Designing an antibody Fv against a DUF3024 domain-containing protein

A surface that mixes nonpolar side chains with charges and exposed backbone poses a chemical problem: a binder must cover the greasy parts while compensating the polar groups it strips of water. The target here, a DUF3024 domain-containing protein from Betaproteobacteria, presented such a site. All structures and effects on binding described below came from computation, not experiment.

Target sequence: MAFSEFELKRIEHIIGGYCINISPKDQVTWNLLHFDYDVDKQSITLVEVRPDWRDNTITRRSPFVKITYVKSSQIWKMYWLRQNLQWDRYEPCESVESLEEFVRVVSQDEYGCFFG

Starting Fv: VH: EVQLQESGPSLVKPSQTLSLTCSVTGDSVTSSIWSWIRKFPGNKLEYMGYIVSDNIFNYHPSLKSRISITRDTSKNQYYLQLNSVTTEDTATYYCASFLQDVWGAGTTVTVSS VL: DIVLTQSPATLSVTPGDSVSLSCRASQSVDGDLHWYQQKSHESPRLLIKYASTRESGIPSRFSGSGSGTDFTLSINSVETEDFGMYFCQQSLGRRHTFGGGTKLEIK

This is the structural model for those sequences.
């Protein structure tokens, strides 16, 4: 099941706004590295974006954390991408109740999993 | 054109905090991404981390509980703070640009009682 | 972390010899592999970026090749100023890592 148009606009406001806020303000630096998000079905994934070395007109998107909405439980399960490129439950906070809580948990990064 | 220069103490006692400064000339500290790298005795290099903005940085996992990288736009500097040092933190510390095409001269820090 | 294994650990050569230094990654780093030279009492110097692109000012005797997990730095006709340490570094992972280095020394 996909998110509704209304839900996508909320995601853009909260998650997209966060990505803009944490990304560099200077265009030259932004081109080297910035943050964005992807939506797939009921999942929202934060990504680090860098130019592709083969063709600088395309970008390489590196995921590091995601949440998946579980409709039956009305919660968001939280996962992080381990160094072996497997998604694991984020044990310090296995679920969040809102997009705002997700942003807060990621930003705090209490255990250095997303930003060290 | 862009130049980086490390400064700070050459000797730090175990359990203390190591604090280093990188002075940036030829570019604004806010106009790029800056990193810290260290070289241990025995010629091993370790990428310690980098700073993207005042609140966003990325650190080597082994250092995550002890490291802080910050910047000061008014002084055009960025900083390394490494808490609770041991003799194993004895190394030459380098500041460098994000893609490591510009390096500072390096500063050697010995951790010893 | 992506582990980079450099071999050999030490390479003893006579000036004029041609050599190849190996860097192997524990998982694919695509083309995001860079080579540095560090001479005694100097800062590291970028030689090759993105596996095969020579940095400006680097002599043409240095070349790089490879992709994925296997990378090679080649030095054609080693000169006396080339002796020192050589490191590979990957930047594909969000947390960059260096290889253990190869020491190029006079035979």
């Amino acid at each position: 099941m996909a998110f509704s148009e209304f839900e996508l606009k909320r995601i853009e406001h909260i998650i997209g706004g966060y990505c803009i806020n944490i990304s560099p303000k200077d265009q030259v630096t932004w081109n080297l590295l910035h943050f964005d998000y992807d939506v797939d079905k009921q999942s929202i994934t934060l990504v680090e974006v860098r130019p592709d070395w083969r063709d600088n007109t395309i970008t390489r998107r590196s995921p590091f954390v995601k949440i998946t909405y579980v409709k039956s439980s009305q919660i968001w399960k939280m996962y992080w991408l381990r160094q072996n490129l497997q998604w694991d439950r984020y044990e310090p906070c296995e679920s969040v109740e809102s997009l705002e809580e997700f942003v807060r948990v990621v930003s705090q990064d209490e255990y250095g999993c997303f930003f060290g | 054109e862009v130049q980086l220069q490390e400064s700070g103490p050459s000797l730090v006692k175990p359990s203390q905090t190591l604090s280093l400064t990188c002075s940036v000339t030829g570019d604004s500290v806010t106009s790029s991404i800056w990193s810290w790298i260290r070289k241990f005795p025995g010629n091993k290099l370790e990428y310690m981390g980098y700073i993207v903005s005042d609140n966003i940085f990325n650190y080597h996992p082994s250092l995550k509980s002890r490291i802080s990288i910050t910047r000061d736009t008014s002084k055009n500097q960025y900083y390394l703070q490494l808490n609770s040092v041991t003799t194993e933190d004895t190394a030459t510390y380098y500041c460098a640009s994000f893609l490591q095409d510009v390096w500072g001269a390096g500063t050697t820090v010995t951790v010893s009682s | 972390d992506i582990v980079l294994t450099q071999s050999p650990a030490t390479l003893s050569v006579t000036p004029g010899d041609s050599v190849s230094l190996s860097c192997r990654a524990s998982q694919s780093v695509d083309g995001d592999l860079h080579w540095y030279q560090q001479k005694s009492h100097e800062s590291p110097r970028l030689l090759i970026k993105y596996a095969s692109t020579r940095e400006s000012g680097i002599p043409s005797r240095f070349s790089g090749s490879g992709s994925g997990t296997d990378f090679t730095l080649s030095i054609n006709s080693v000169e006396t100023e080339d002796f020192g340490m050589y490191f590979c570094q990957q930047s594909l992972g969000r947390r960059h890592t260096f290889g253990g280095g190869t020491k190029l020394e006079i035979k």

Numbering runs sequentially along each chain rather than by an antibody scheme. Binder residues are marked VH or VL, and unmarked residues belong to the target. Each mutant was built on the best design so far.

1. In VH Y50->W/VL Y50->L, the VH tyrosine had lain against L33 and hydrogen-bonded to E48, while the VL tyrosine had rested on W53. The mutant was predicted to underperform the starting design and was dropped. No reliable pose emerged, so neither mutation could be singled out.

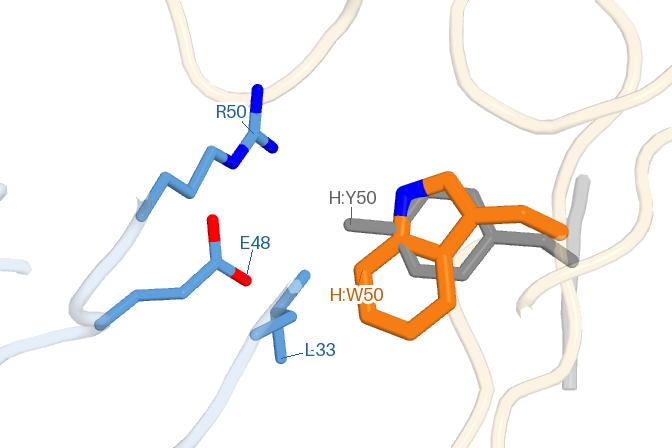
VH Y50->W near target L33, E48 and R50, with the old side chain gray, the new one orange and target residues blue. Each close-up shows one of several predicted models, with close polar atoms joined by dashes; the description keeps to bonds found in a majority of the models.

2. VL Y50->F/R95->E altered the ring on W53 and an arginine hydrogen-bonded to the G112 backbone. The computed effect on binding was neutral, and the starting design stayed. The phenylalanine made no consistent contact, while the glutamate met Q83, perhaps offsetting the losses.

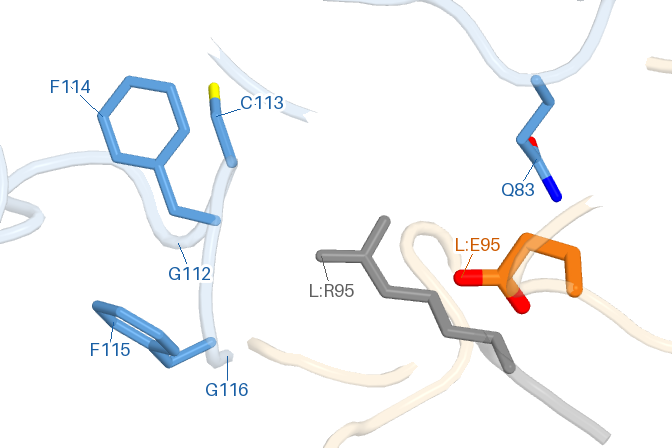
VL R95->E near target Q83 and G112 through G116.

3. VL R94->Y/H96->Q removed a histidine hydrogen-bonded to R50 and an arginine that had paired with E48, touched F64 and bonded to the F114 backbone. Compared with the starting design, the mutant lost predicted affinity and was discarded. Its pose was uncertain, but tyrosine could not have supplied the salt bridge.

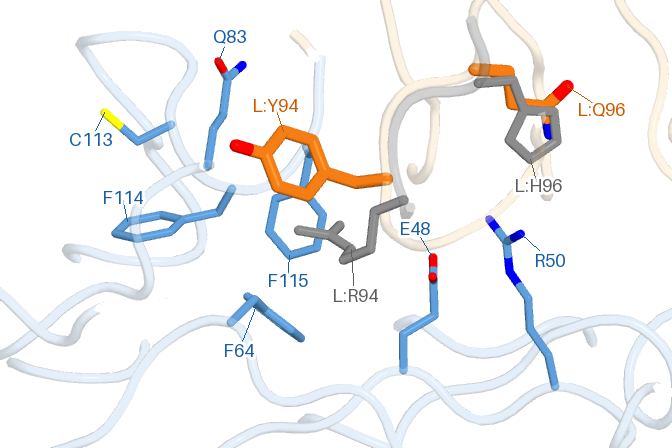
VL R94->Y/H96->Q near target E48, R50, F64 and F114.

4. VH I33->F/F57->Q replaced an isoleucine nestled against T29 and L33 and a phenylalanine that grazed F115. With these mutations, modelled binding weakened, and they were not kept. No dependable pose was found; a rigid ring may have fitted poorly in the isoleucine's place.

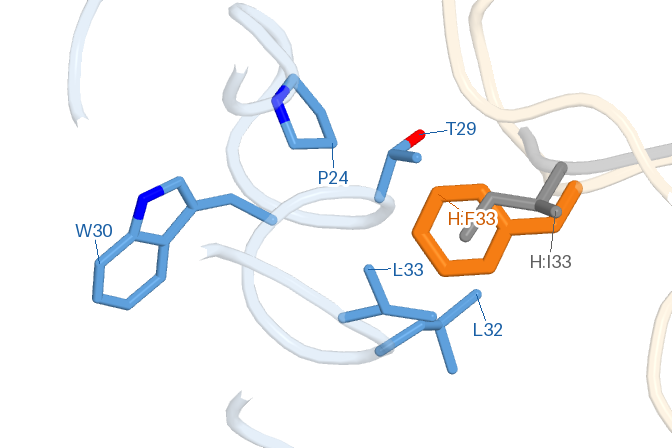
VH I33->F, laid onto the earlier design's pose, near target P24, T29 and L33.

5. VH S32->N/Y50->L changed a serine whose backbone bonded to T29 and the tyrosine beside L33 and E48. The mutant was predicted to outperform the starting design by a wide margin and became the best design so far. Neither new side chain made much contact. Instead, VH S53 bonded to the S23 backbone, VH F57 reached F35 and VH Y59 bonded to D109, while VH I56 left I22 and F35. The benefit may have come from resettling of CDR-H2.

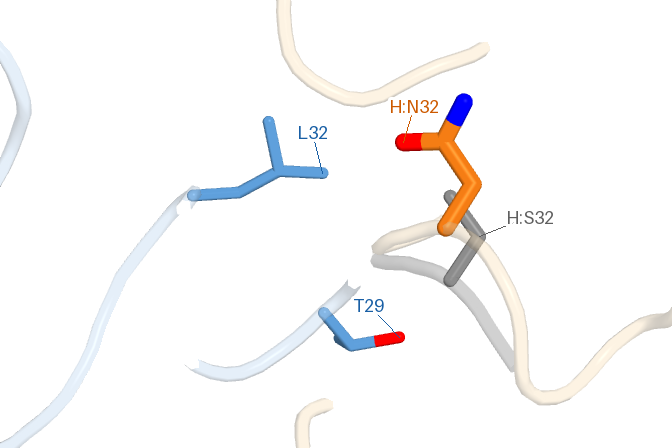
VH S32->N near target T29 and L32.

6. VL Y50->F/R94->Y changed the tyrosine on W53 and the arginine touching F64 and the F114 backbone. The predicted effect was strongly unfavorable, and the mutant, which had no reliable pose, was rejected. Since VL Y50->F had been tolerated in mutant 2, suspicion fell on losing the arginine, as in mutant 3.

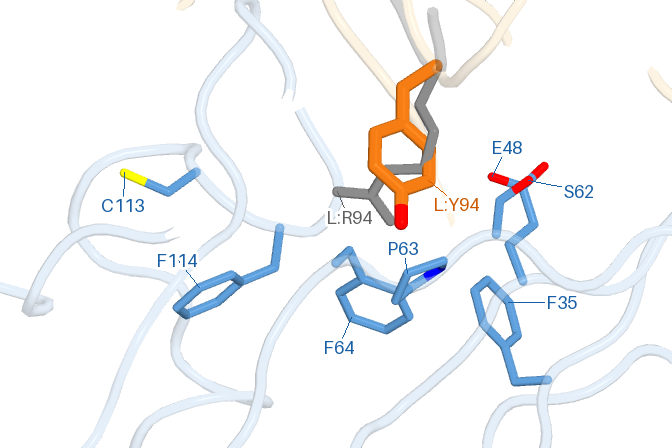
VL R94->Y near target E48, F64 and F114.

7. The next mutant was VH S31->Y/F57->Y/N58->S/VL D32->G. In order, the old residues had brushed D26 and T29, covered F35 and F115, bonded backbone to backbone with F115, and paired with R60. Relative to the best design so far, predicted affinity fell sharply, and the set was dropped. Losing the salt bridge was a plausible cause, but no trustworthy pose was available to check.

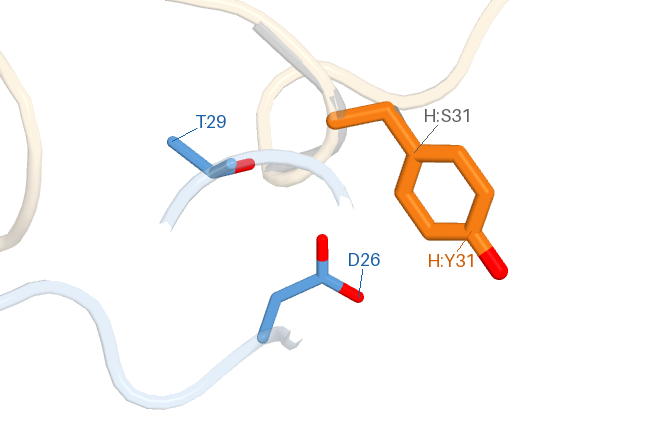
VH S31->Y, laid onto the earlier design's pose, near target D26 and T29.

8. In VH S31->R/I56->L/VL D30->E/S91->D, the old VH residues had only skimmed D26, T29 and F115. VL D30 had engaged W53 and R54, and the VL S91 backbone had bonded to R50. When these mutations were introduced, computed binding improved, and all were carried forward. VH R31 formed a salt bridge with D26 and lay against V28, VL D91 paired with R50, and VH L56 settled on I22, F35 and F115. Complementary charges and nonpolar burial probably outweighed the R54 salt bridge that VL E30 gave up.

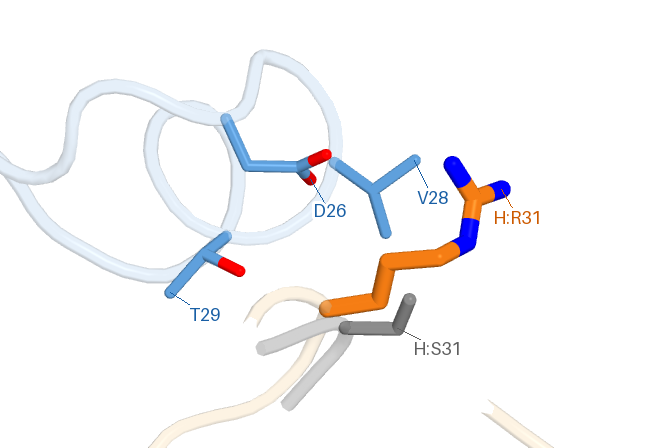
VH S31->R near target D26, V28 and T29.

9. VH V52->I/L56->W/F98->Y/VL R95->Y replaced, respectively, residues touching P24; I22, F35 and F115; L33 and R50; and G112 and G116. The mutant was predicted to fall far short of the best design so far and was discarded. Yet VH I52 added L33 and F35, VH W56 reached Y18, VH Y98 bonded to R50, and VL Y95 found Q83 and the C113 backbone. Unchanged VH N55 lost its hold on N21, suggesting that the added bulk displaced its loop.

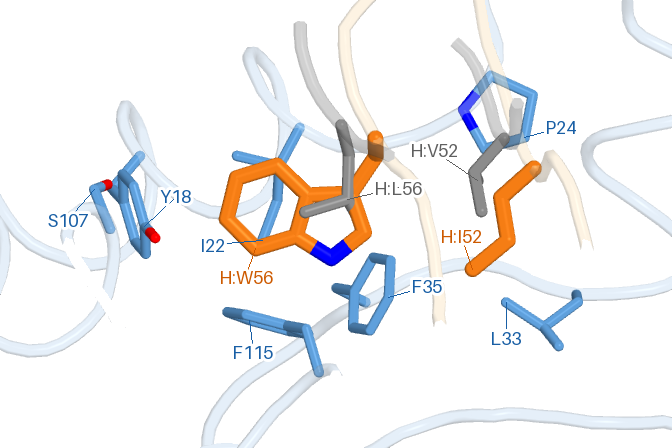
VH L56->W/V52->I near target Y18, I22, P24, L33, F35 and F115.

10. VH N55->I/F57->I/VL Y50->F altered the asparagine bonded to the N21 backbone, a ring just reaching F115 and the tyrosine on W53. The modelled effect was unfavorable, so none was retained. VL F50 still met W53, and VH I57 had no lasting partner. VH I55 lay against N21 and I22 but could not form a side-chain hydrogen bond, a likely cost.

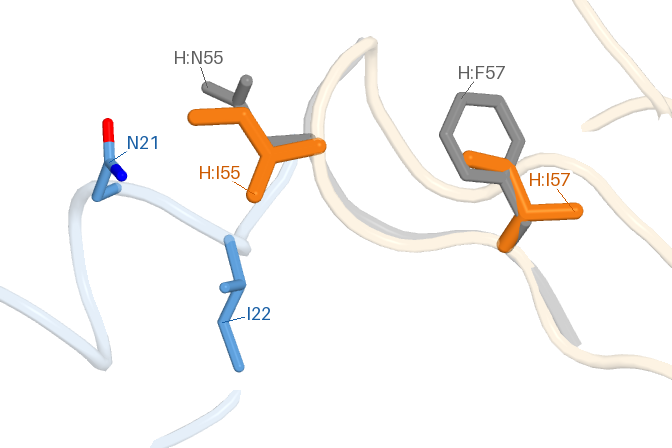
VH N55->I/F57->I near target N21 and I22.

11. VH F98->W/L99->Y enlarged a ring contacting L33 and R50 and a leucine at the edge of R50. Against the best design so far, the mutant lost predicted affinity and was set aside. VH Y99 hydrogen-bonded to R50, but VH W98 kept only L33. Phenylalanine may have fitted this space better than the larger rings tried.

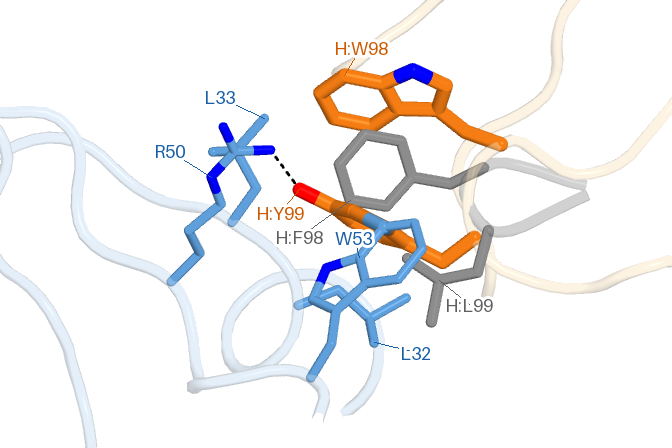
VH F98->W/L99->Y near target L32, L33, R50 and W53.

12. VH F57->M/VL L92->F/G93->L changed residues in only glancing contact with F115, R60 and R50, respectively. With these in place, predicted binding improved, and the mutant became the best design so far. The methionine remained peripheral, whereas VL F92 reached L85 and VL L93 covered Q83 and L85. Burying this additional surface was a likely source of the gain.

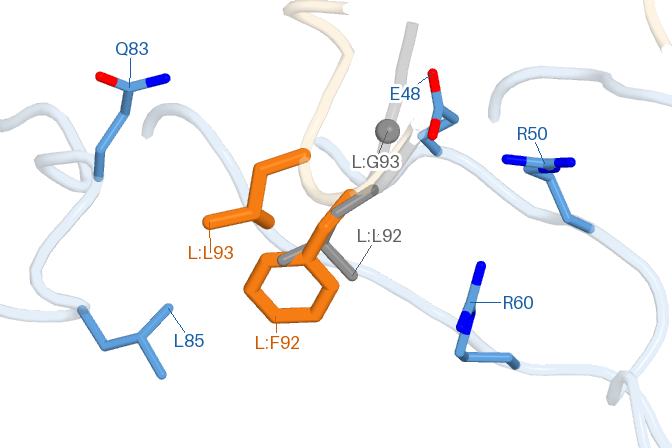
VL G93->L/L92->F near target R50, R60, Q83 and L85.

13. VH N32->Q/VL R95->M replaced an asparagine whose backbone bonded to T29 and an arginine that bonded to the G112 backbone and touched G116. The mutant was predicted to underperform the best design so far and was not kept. The glutamine preserved the T29 bond, but the methionine met only Q83. The arginine's contacts may have mattered more here than in mutant 2, when they did not include G116.

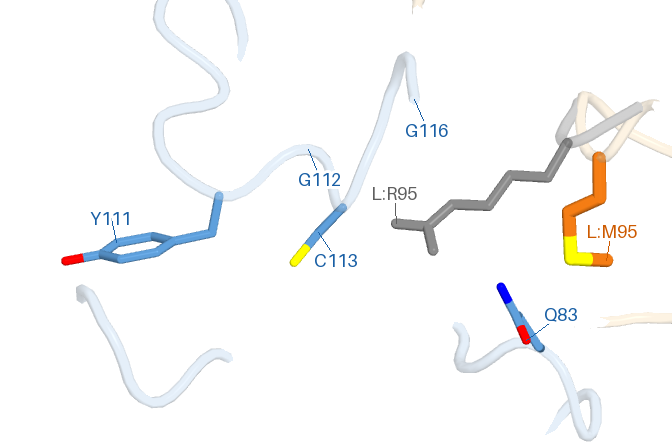
VL R95->M near target Q83, G112 and G116.

14. VH L50->Y/Q100->G restored the original tyrosine and removed a glutamine side chain; neither outgoing residue had steady target contact. The computed effect was favorable, and both were carried forward. The tyrosine only brushed L33 and E48, and the glycine stayed clear, but VH L99 gained L32 and VH N55 gained I22. Glycine may have let CDR-H3 relax, although the mutations were not tested separately.

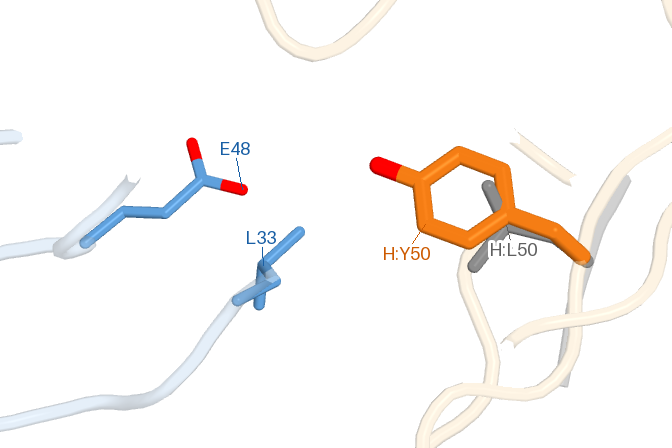
VH L50->Y near target L33 and E48.

15. VH I33->A/VL R95->T shortened the isoleucine on T29 and L33 and the arginine that now touched Q83 and bonded to the G112 and G116 backbones. The mutant showed lower predicted affinity than the best design so far and was dropped. The alanine scarcely reached T29 and L32, and the threonine kept only Q83. Both were probably too short to replace the lost contacts.

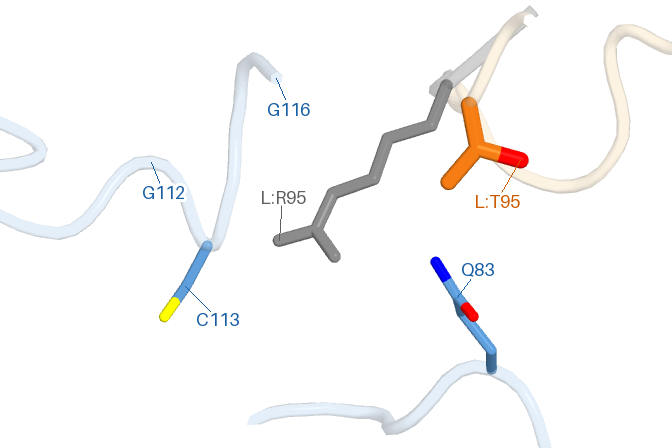
VL R95->T near target Q83, G112, C113 and G116.

16. VH N32->L/VL G31->H changed the asparagine bonded through its backbone to T29 and a glycine skirting W53. On their introduction, modelled binding weakened, and they were rejected. The T29 bond survived and the histidine lay against W53, so the contacts did not explain the loss.

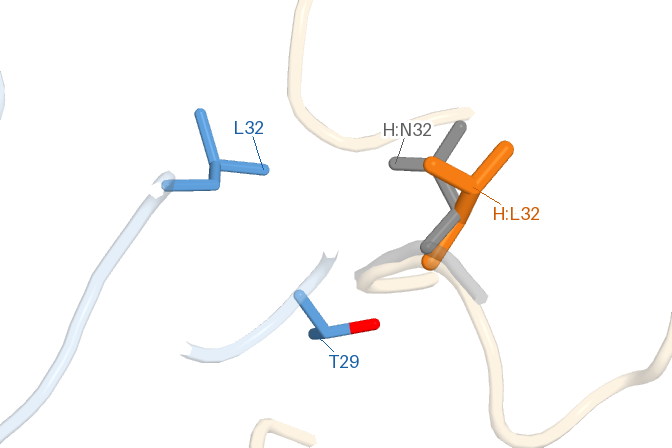
VH N32->L near target T29 and L32.

Mutant 14 was the best design overall, with a confidently modelled interface and far better predicted binding than the start. It carried VH S31->R/S32->N/I56->L/F57->M/Q100->G/VL D30->E/S91->D/L92->F/G93->L.

Final Fv: VH: EVQLQESGPSLVKPSQTLSLTCSVTGDSVTRNIWSWIRKFPGNKLEYMGYIVSDNLMNYHPSLKSRISITRDTSKNQYYLQLNSVTTEDTATYYCASFLGDVWGAGTTVTVSS VL: DIVLTQSPATLSVTPGDSVSLSCRASQSVEGDLHWYQQKSHESPRLLIKYASTRESGIPSRFSGSGSGTDFTLSINSVETEDFGMYFCQQDFLRRHTFGGGTKLEIK

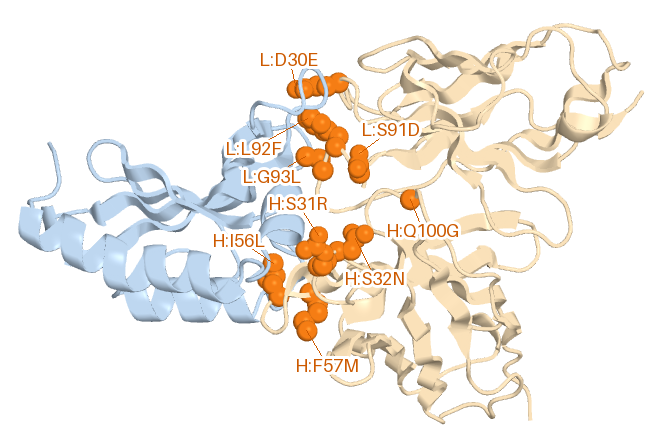
The final complex, with the target pale blue, the binder pale orange and side chains differing from the start as orange spheres.

Because mutations were always combined, preferences at single positions remained inferences. The predictions favored opposite charges at the target's charged residues: arginine at VH 31 for D26, and aspartates at VL 91 and VL 32 for R50 and R60. They favored moderately sized nonpolar side chains at VH I33, V52, L56 and F98, against P24, L33, I22, F35 and F115, with an aromatic at VL 50 for W53. Larger nonpolar residues at VL 92 and 93 also accompanied a predicted gain, although their L85 contacts were not evident in the final model.

Exposed target backbone was best served by hydrogen-bonding partners: VH N55 at N21, VH S53 at I22, the VH Y59 backbone at F115, and the long arginines VL R94 and R95 along the C-terminal loop. The predictions argued against replacing those arginines, especially VL R94, against resizing VH I33, and against crowding VH 56 or 98 with larger rings, even when doing so added contacts.